# Substitutions in an antibody Fv against the laf2 SWIRM domain

The target is the SWIRM domain of laf2 from Schizosaccharomyces pombe.

Target sequence: LKAEWKGPPLDLSDDPYRDLLHPAELHLASTLRLPCLIYLDNKKRIFAEWHHRRQQGLTFRKTDAQRASRVDVNKASRLWKAFHEVGFFDD

Starting Fv, numbered sequentially along each chain: VH: QVQLQESGPGLVKPSQTLSLTCSFSGFSLSNSFIEVGWIRQPSGKGLEWLAHIDNKDNLKYNPSLKSRLTISKDTSKNQVSLKITSVTAADTAVYFCARLPSFFESRDSWGQGTLVTVSS VL: DIQMTQSTSSLSASVGDRVTITCRASQSIGFFLNWYQQKPGKAVKLLIYWIDILQSGVPSRFSGSGSGTDYTLTISSLQQEDFATYFCQQALALPTTFGQGTKLEIK

Structure prediction before any mutation:
């Protein structure tokens, strides 16, 4: 999971939900300046939309992830890209 | 095709050590996204998680049994093992090994289970 | 530890019925709730993860809902192959814990 962001990463050392994230996810959330619970909520939203569209035989696009998300569209786009590049949305 | 197969002694006497082995095919334990562990089910009862090896190779144990449990893996044989010391009749159960979902792999896989009876 | 309670241990229904199975957590678990199916002689199978996301290959008649501490699994039109025991699981905290199961029997 790779992402780039211009601001400094968020320090998640004391986040009460950090142990629920894979180390690569913790790095992704830190880079995108997302608290762990916000990261997890938006991951669930994106995956739920992906599942819904897959059941309907529809493709899953970056704009679909942005629409499902509760973070700004740039962070949602980075989350989608990170997940897409590792194959999470492959059939 | 992913398959998991448990192997165990069937019958163990009280106070002895129960040893279980899970053999895998269709994936490699060297995959850093794989979590593998053990769950048991006493007859007519629910499922109880015992232990797993997480995706960072940390060993995780159910706190209620931690002092009696040892989980290990052998990547060259593609096997995971569990030992339970000082068994009693309460340890009688069907024991399952399972590949647990991780970040990359959302699917699970469970073995068929192996019955272990603790009896004198 | 977080206890998971399935108040109904056995449920009888006919093919074609709408069936709901409930699960309650002893404390809030958010969306970290999974559902499993267990048939005699078969491996346990994950049906639904994170409340409402169906695993690949699971028929659309299965659905999940709930939040906080109260969760349901719904089968909209029961089929003969759905005869099984269903377990919920919380995946928020270790030890991960399961409900005691609800056995679905066909009348």
């Amino acid at each position: 999971l790779k992402a780039e962001w211009k601001g400094p990463p968020l320090d998640l050392s004391d986040d009460p939900y950090r142990d629920l994230l894979h180390p690569a996810e913790l790095h992704l959330a830190s880079t995108l300046r997302l608290p762990c619970l916000i990261y997890l909520d938006n991951k669930k939203r994106i995956f739920a939309e992906w599942h819904h569209r897959r059941q309907q035989g529809l493709t899953f696009r970056k704009t679909d992830a942005q629409r499902a998300s509760r973070v700004d569209v740039n962070k949602a786009s980075r989350l989608w890209k990170a997940f897409h590049e590792v194959g999470f949305f492959d059939d | 095709q992913v398959q998991l197969q448990e192997s165990g002694p069937g019958l163990v006497k009280p106070s002895q050590t129960l040893s279980l082995t899970c053999s895998f095919s269709g994936f490699s334990l060297s995959n850093s996204f794989i979590e593998v562990g053990w769950i048991r089910q006493p007859s007519g009862k629910g499922l109880e998680w015992l232990a797993h090896i997480d995706n960072k190779d940390n060993l995780k144990y159910n706190p209620s049994l931690k002092s009696r449990l040892t989980i290990s893996k052998d990547t060259s044989k593609n096997q995971v093992s569990l030992k339970i010391t000082s068994v009693t009749a309460a340890d009688t159960a069907v024991y399952f090994c399972a590949r647990l979902p991780s970040f990359f792999e959302s699917r699970d896989s469970w073995g068929q289970g192996t019955l272990v009876t603790v009896s004198s | 530890d977080i206890q998971m309670t399935q108040s109904t241990s056995s449920l009888s229904a006919s093919v074609g019925d709408r069936v709901t199975i409930t699960c309650r957590a002893s404390q809030s678990i958010g969306f970290f709730l999974n559902w499993y199916q267990q048939k005699p002689g078969k491996a346990v199978k994950l049906l639904i993860y994170w409340i409402d996301i169906l695993q690949s290959g699971v028929p659309s008649r299965f659905s999940g809902s709930g939040s906080g501490t109260d969760y349901t699994l719904t089968i909209s039109s029961l089929q003969q192959e759905d005869f099984a025991t269903y377990f919920c699981q919380q995946a928020l905290a270790l030890p991960t814990t399961f409900g005691q199961g609800t056995k679905l029997e066909i009348k």

None of these binders has been made or tested; all structures and binding effects are predictions.

## Variant 1

Do heavy Asn55→Ser and Ser106→Gly, with light Phe31→Met and Leu92→Phe, leave binding intact? No, they are predicted to impair it, so the starting design remains the incumbent.

Light Met31 keeps target Leu40 and Lys44 but loses Asp41, while light Phe92 trades a glancing contact with target Leu20 for Tyr17. The pose shifts, and heavy positions 33 and 55 both leave target His22. These losses may outweigh the new packing.

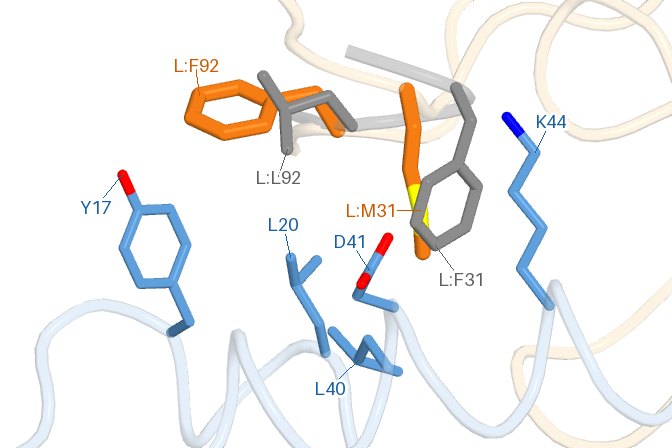
Light Phe31→Met and Leu92→Phe, old side chains gray and new ones orange, with target Tyr17, Leu20, Leu40, Asp41 and Lys44 in blue. Each close-up shows one of several predicted models, with close polar atoms joined by dashes; the description keeps to bonds found in a majority of the models.

## Variant 2

If we swap in heavy Glu35→Tyr, Leu59→Lys, Ser102→Ala and Glu105→Arg, does the binder hold on any differently? Yes, it is predicted to hold better, and all four carry forward.

None of the old residues has a steady contact. Now heavy Ala102 meets target His22 and forms a backbone hydrogen bond with Lys43. Heavy Arg105 lies against target Phe88 and bonds to the backbone of Gly87 and Asp90. Arginine's long reach and hydrogen-bond donors may help, though no substitution is isolated.

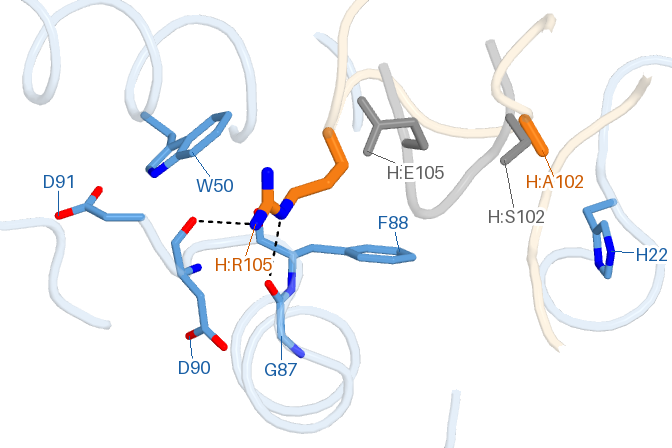
Heavy Glu105→Arg and Ser102→Ala with target His22, Gly87, Phe88 and Asp90, the old binder overlaid on the new pose.

## Variant 3

Can we order heavy Ser32→Glu with light Phe32→Leu without worrying about binding? No, predicted binding drops, and the incumbent stays.

Light Phe32 covers target Leu20, Leu37 and Leu40, whereas leucine only grazes Leu20. Heavy Glu32 gains target His22, but heavy Phe33 loses it. The smaller leucine plausibly leaves a hydrophobic patch less well covered.

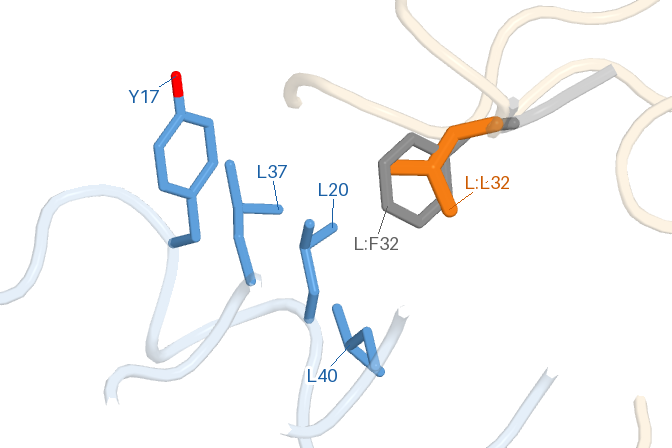
Light Phe32→Leu with target Tyr17, Leu20, Leu37 and Leu40.

## Variant 4

Compared with the incumbent, does heavy Phe104→Ile with light Asp52→Val improve binding? No, computed binding declines sharply, and neither is kept.

In the incumbent, heavy Phe104 rests against target Phe47, and light Asp52 forms a salt bridge with target Lys44. The variant cannot be placed reliably, so we can only infer that removing the ring, the charge or both is costly.

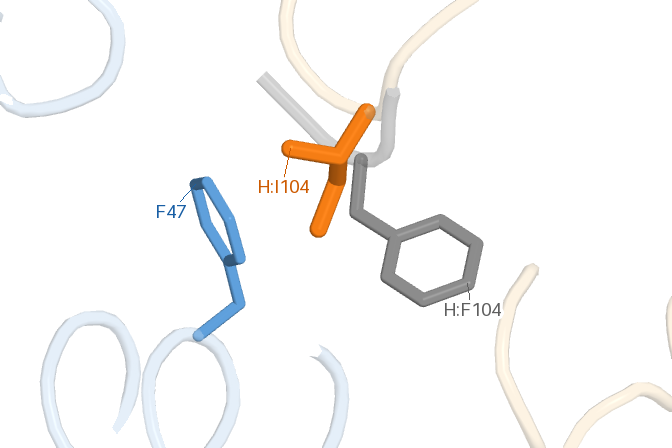
Heavy Phe104→Ile with target Phe47.

## Variant 5

Would we anticipate weaker binding from heavy Arg105→Trp with light Trp50→Asp? Yes, much weaker binding is predicted, and the incumbent stands.

Light Trp50 spreads across target Leu40, Lys43 and Lys44, a surface that small aspartate probably cannot cover despite its complementary charge. Tryptophan at heavy 105 also offers fewer donors for the target backbone. With no dependable pose, both explanations remain tentative.

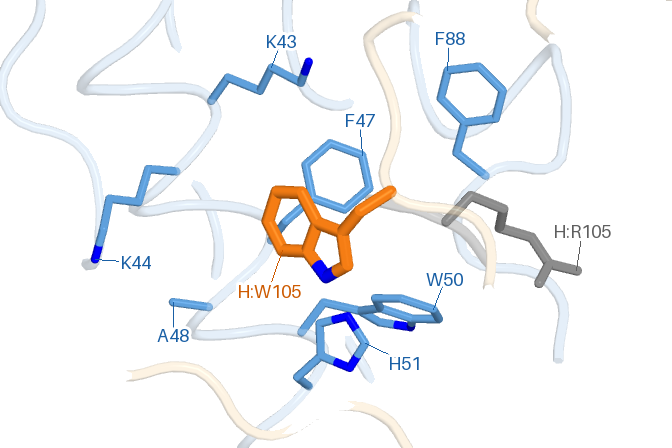
Heavy Arg105→Trp with target Lys43, Lys44, Phe47 and Phe88.

## Variant 6

Is heavy Tyr35→Lys with heavy Asn55→Ser beneficial, detrimental or neutral? Neutral, by prediction, so neither is adopted.

Heavy Tyr35 only brushes target His22, and heavy Asn55 and both replacements lack steady contacts. The backbone bond to target Lys43 passes from heavy Ala102 to Phe103, suggesting a rearrangement with little net cost.

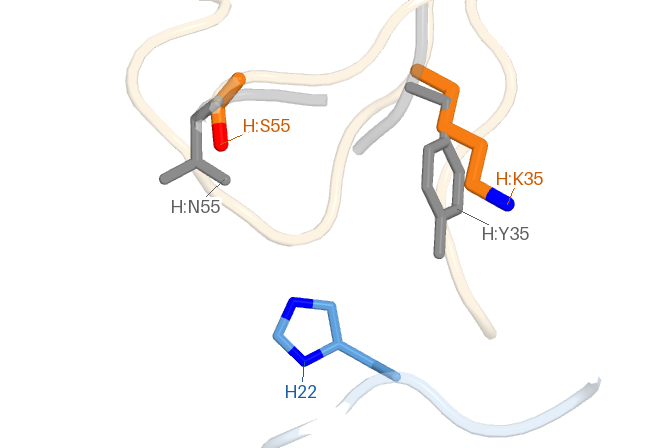
Heavy Tyr35→Lys and Asn55→Ser with target His22.

## Variant 7

Do heavy Arg107→Phe and light Gly30→Leu leave binding intact? Yes, and they greatly improve predicted binding; both join the incumbent.

Heavy 107 has no steady contact before or after, and light Leu30 adds only a faint touch on target Leu20. The pose shifts, with heavy Phe104 reaching target Phe88 and heavy Arg105 bonding to the backbone of target Leu20. Direct contacts do not explain so large a gain, which may come from altered loop positioning.

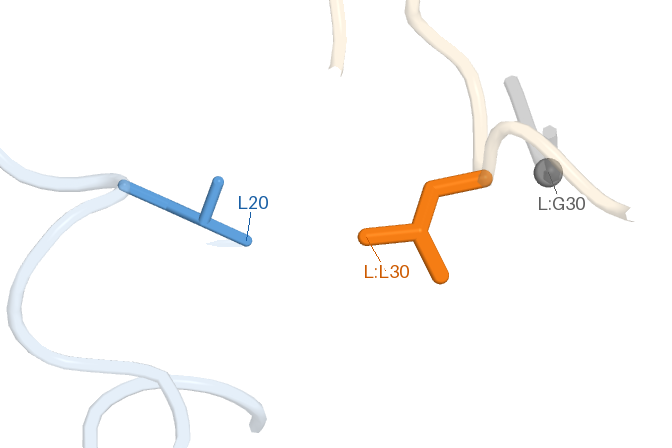
Light Gly30→Leu with target Leu20, the old binder overlaid on the new pose.

## Variant 8

If we swap in heavy Ser32→Glu and Ser106→Tyr, does the hold change? Not really; it is modelled as about the same, and the incumbent stays.

Heavy Ser32 already has a backbone hydrogen bond with target His22, which glutamate keeps while adding packing. Heavy 106 has no lasting contact either way. Gains and losses elsewhere appear to balance.

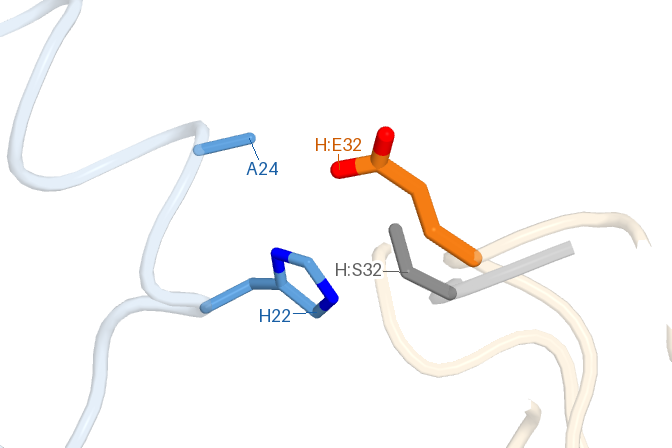
Heavy Ser32→Glu with target His22 and Ala24.

## Variant 9

Can we order heavy Phe103→Lys with light Ile53→Leu without fear of losing binding? No, a large drop is predicted, and both are set aside.

Heavy Phe103 nestles among target Leu1, Glu25, Lys43, Phe47, Phe83 and Phe88. Lysine keeps some contacts and reaches target Trp50 but gives up Leu1, Glu25 and Phe83; a charged chain probably suits this largely hydrophobic site poorly. Light Leu53 also trades target Phe47 for Ala48, and the light Asp52 salt bridge disappears, so the cost may be shared.

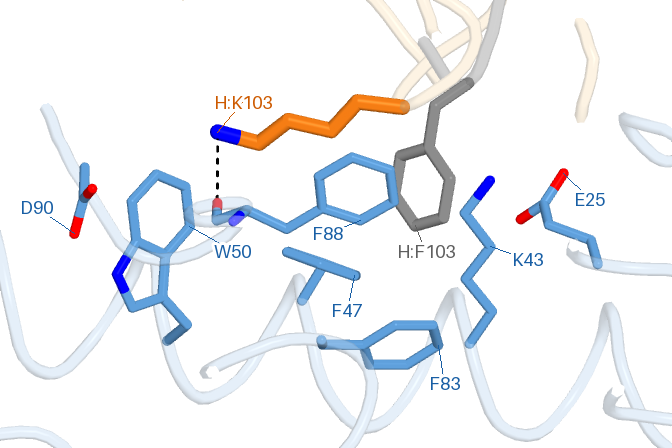
Heavy Phe103→Lys with target Glu25, Lys43, Phe47, Trp50, Phe83 and Phe88.

## Variant 10

Against the incumbent, do light Leu30→Phe and Leu92→Phe improve binding? No, computed binding is on a par, so neither carries forward.

Light Phe30 packs against target Leu37 and Leu40, where leucine merely skims Leu20. Light 92 meets target Leu20 with either side chain. Extra hydrophobic bulk seems tolerated here without being rewarded.

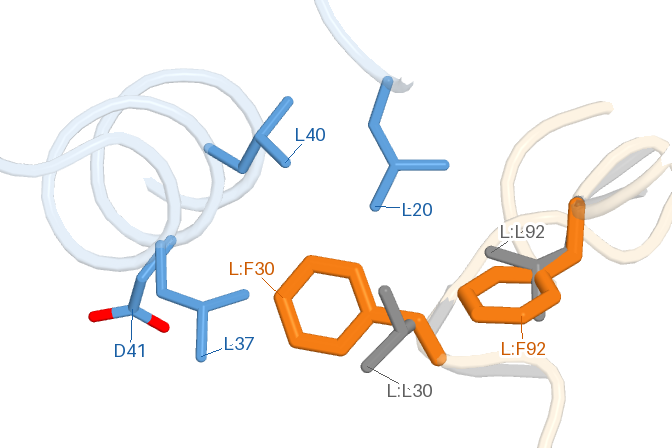
Light Leu30→Phe and Leu92→Phe with target Leu20, Leu37 and Leu40.

## Variant 11

Should we expect heavy Phe103→Tyr with heavy Arg105→Ser to bind less well? Yes, far weaker binding is predicted, and the incumbent remains.

Heavy Tyr103 keeps the backbone bond to target Lys43 but loses Phe47 and Phe83, perhaps because its hydroxyl is hard to bury among those rings. Heavy Ser105 loses arginine's bond to the target Leu20 backbone. Either change could be responsible.

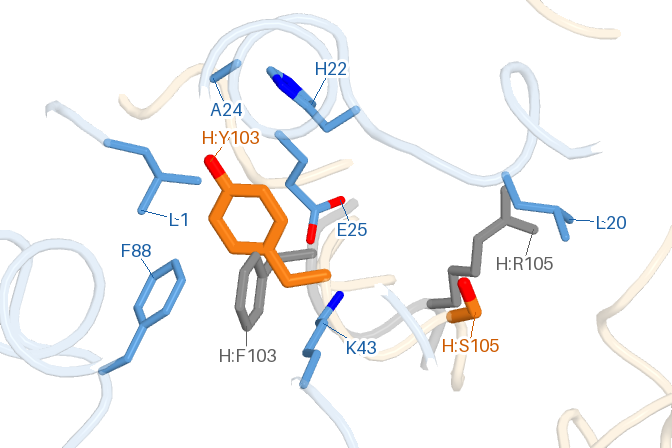
Heavy Phe103→Tyr and Arg105→Ser with target Leu20, His22, Glu25, Lys43 and Phe88.

## Variant 12

Which word fits heavy Ser32→Glu with light Phe31→Ile: beneficial, detrimental or neutral? Detrimental, in the prediction, so the pair is dropped.

Light Phe31 spans target Leu40 and Lys44, whereas isoleucine reaches only Lys44. Heavy Glu32 again adds packing on target His22. Since variant 8 tolerates that glutamate, the missing ring is the likelier cause.

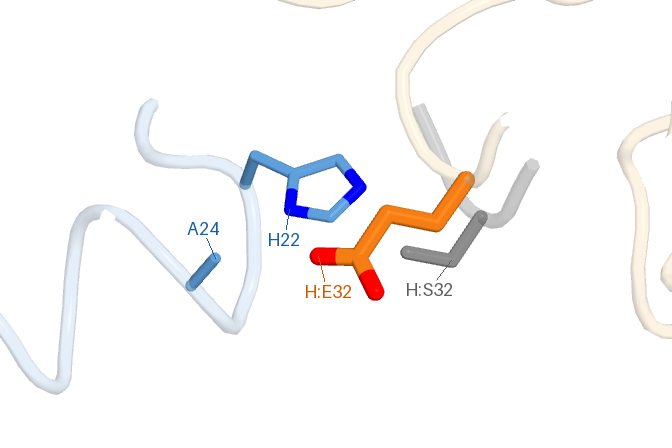
Heavy Ser32→Glu with target His22 and Ala24.

## Variant 13

Do heavy Ser32→Glu and Pro101→His leave binding intact? Yes, and predicted binding improves, making this the incumbent.

Heavy Pro101 has no steady contact, but histidine settles against target Phe88, as heavy Phe33 now does too. Heavy Glu32 keeps the backbone bond to target His22 and adds packing. Another ring beside target Phe88 plausibly helps, although histidine is never tried alone.

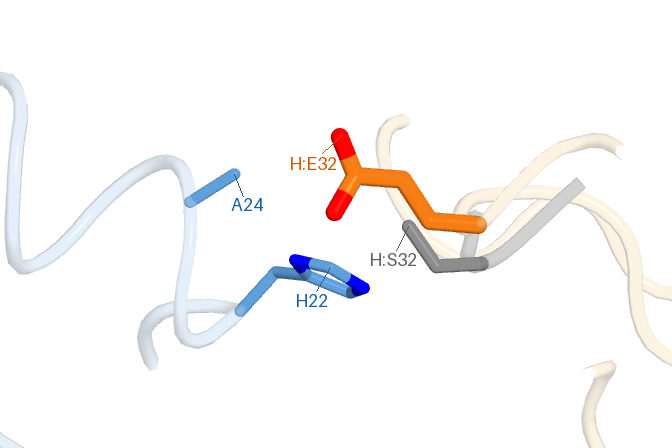
Heavy Ser32→Glu with target His22 and Ala24.

## Variant 14

If we swap in heavy Tyr35→Lys and His101→Asp, with light Gln55→Tyr and Leu92→Phe, does the binder hold on differently? Yes, its modelled hold weakens, and none is kept.

Heavy Asp101 loses target Phe88, an unpromising partner for a carboxylate, and heavy Lys35 loses a faint touch on target His22. Light 55 still lacks steady contacts, and light 92 retains target Leu20. Lost bonds from heavy Arg105 to target Leu20 and light Leu54 to target His51 may also contribute.

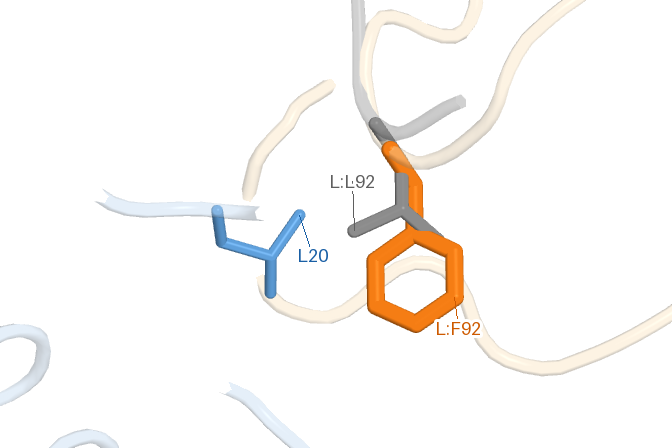
Light Leu92→Phe with target Leu20.

## What does this target want?

The best design overall is variant 13, with a confidently modelled interface and far better predicted binding than the start. It accumulates the substitutions of variants 2, 7 and 13.

Final sequence: VH: QVQLQESGPGLVKPSQTLSLTCSFSGFSLSNEFIYVGWIRQPSGKGLEWLAHIDNKDNKKYNPSLKSRLTISKDTSKNQVSLKITSVTAADTAVYFCARLHAFFRSFDSWGQGTLVTVSS VL: DIQMTQSTSSLSASVGDRVTITCRASQSILFFLNWYQQKPGKAVKLLIYWIDILQSGVPSRFSGSGSGTDYTLTISSLQQEDFATYFCQQALALPTTFGQGTKLEIK

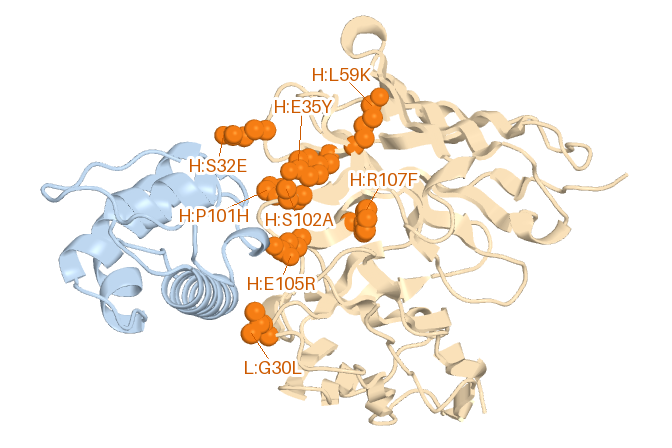
The final complex, target pale blue and binder pale orange, with side chains that differ from the start as orange spheres.

The predictions favor rings against the target's aromatic cluster of Phe47, Phe83 and Phe88: heavy Phe103 at the centre, supported by heavy Phe104, Phe33 and His101. Along the target helix from Leu40 to His51, they favor broad aromatics at light 31 and 50, hydrophobic light Ile53, and acidic light Asp52 opposite target Lys44. They also favor a long hydrogen-bond donor, arginine, at heavy 105, and the hydrophobic pairing of heavy Phe107 with light Leu30, whose benefit the contacts leave unexplained.

Because substitutions come in groups, each warning is an inference. Still, the predictions argue against charge or a hydroxyl at heavy 103, an acid at heavy 101, replacing heavy Arg105 or light Asp52, and removing the rings at heavy 104 or light 31, 32 and 50.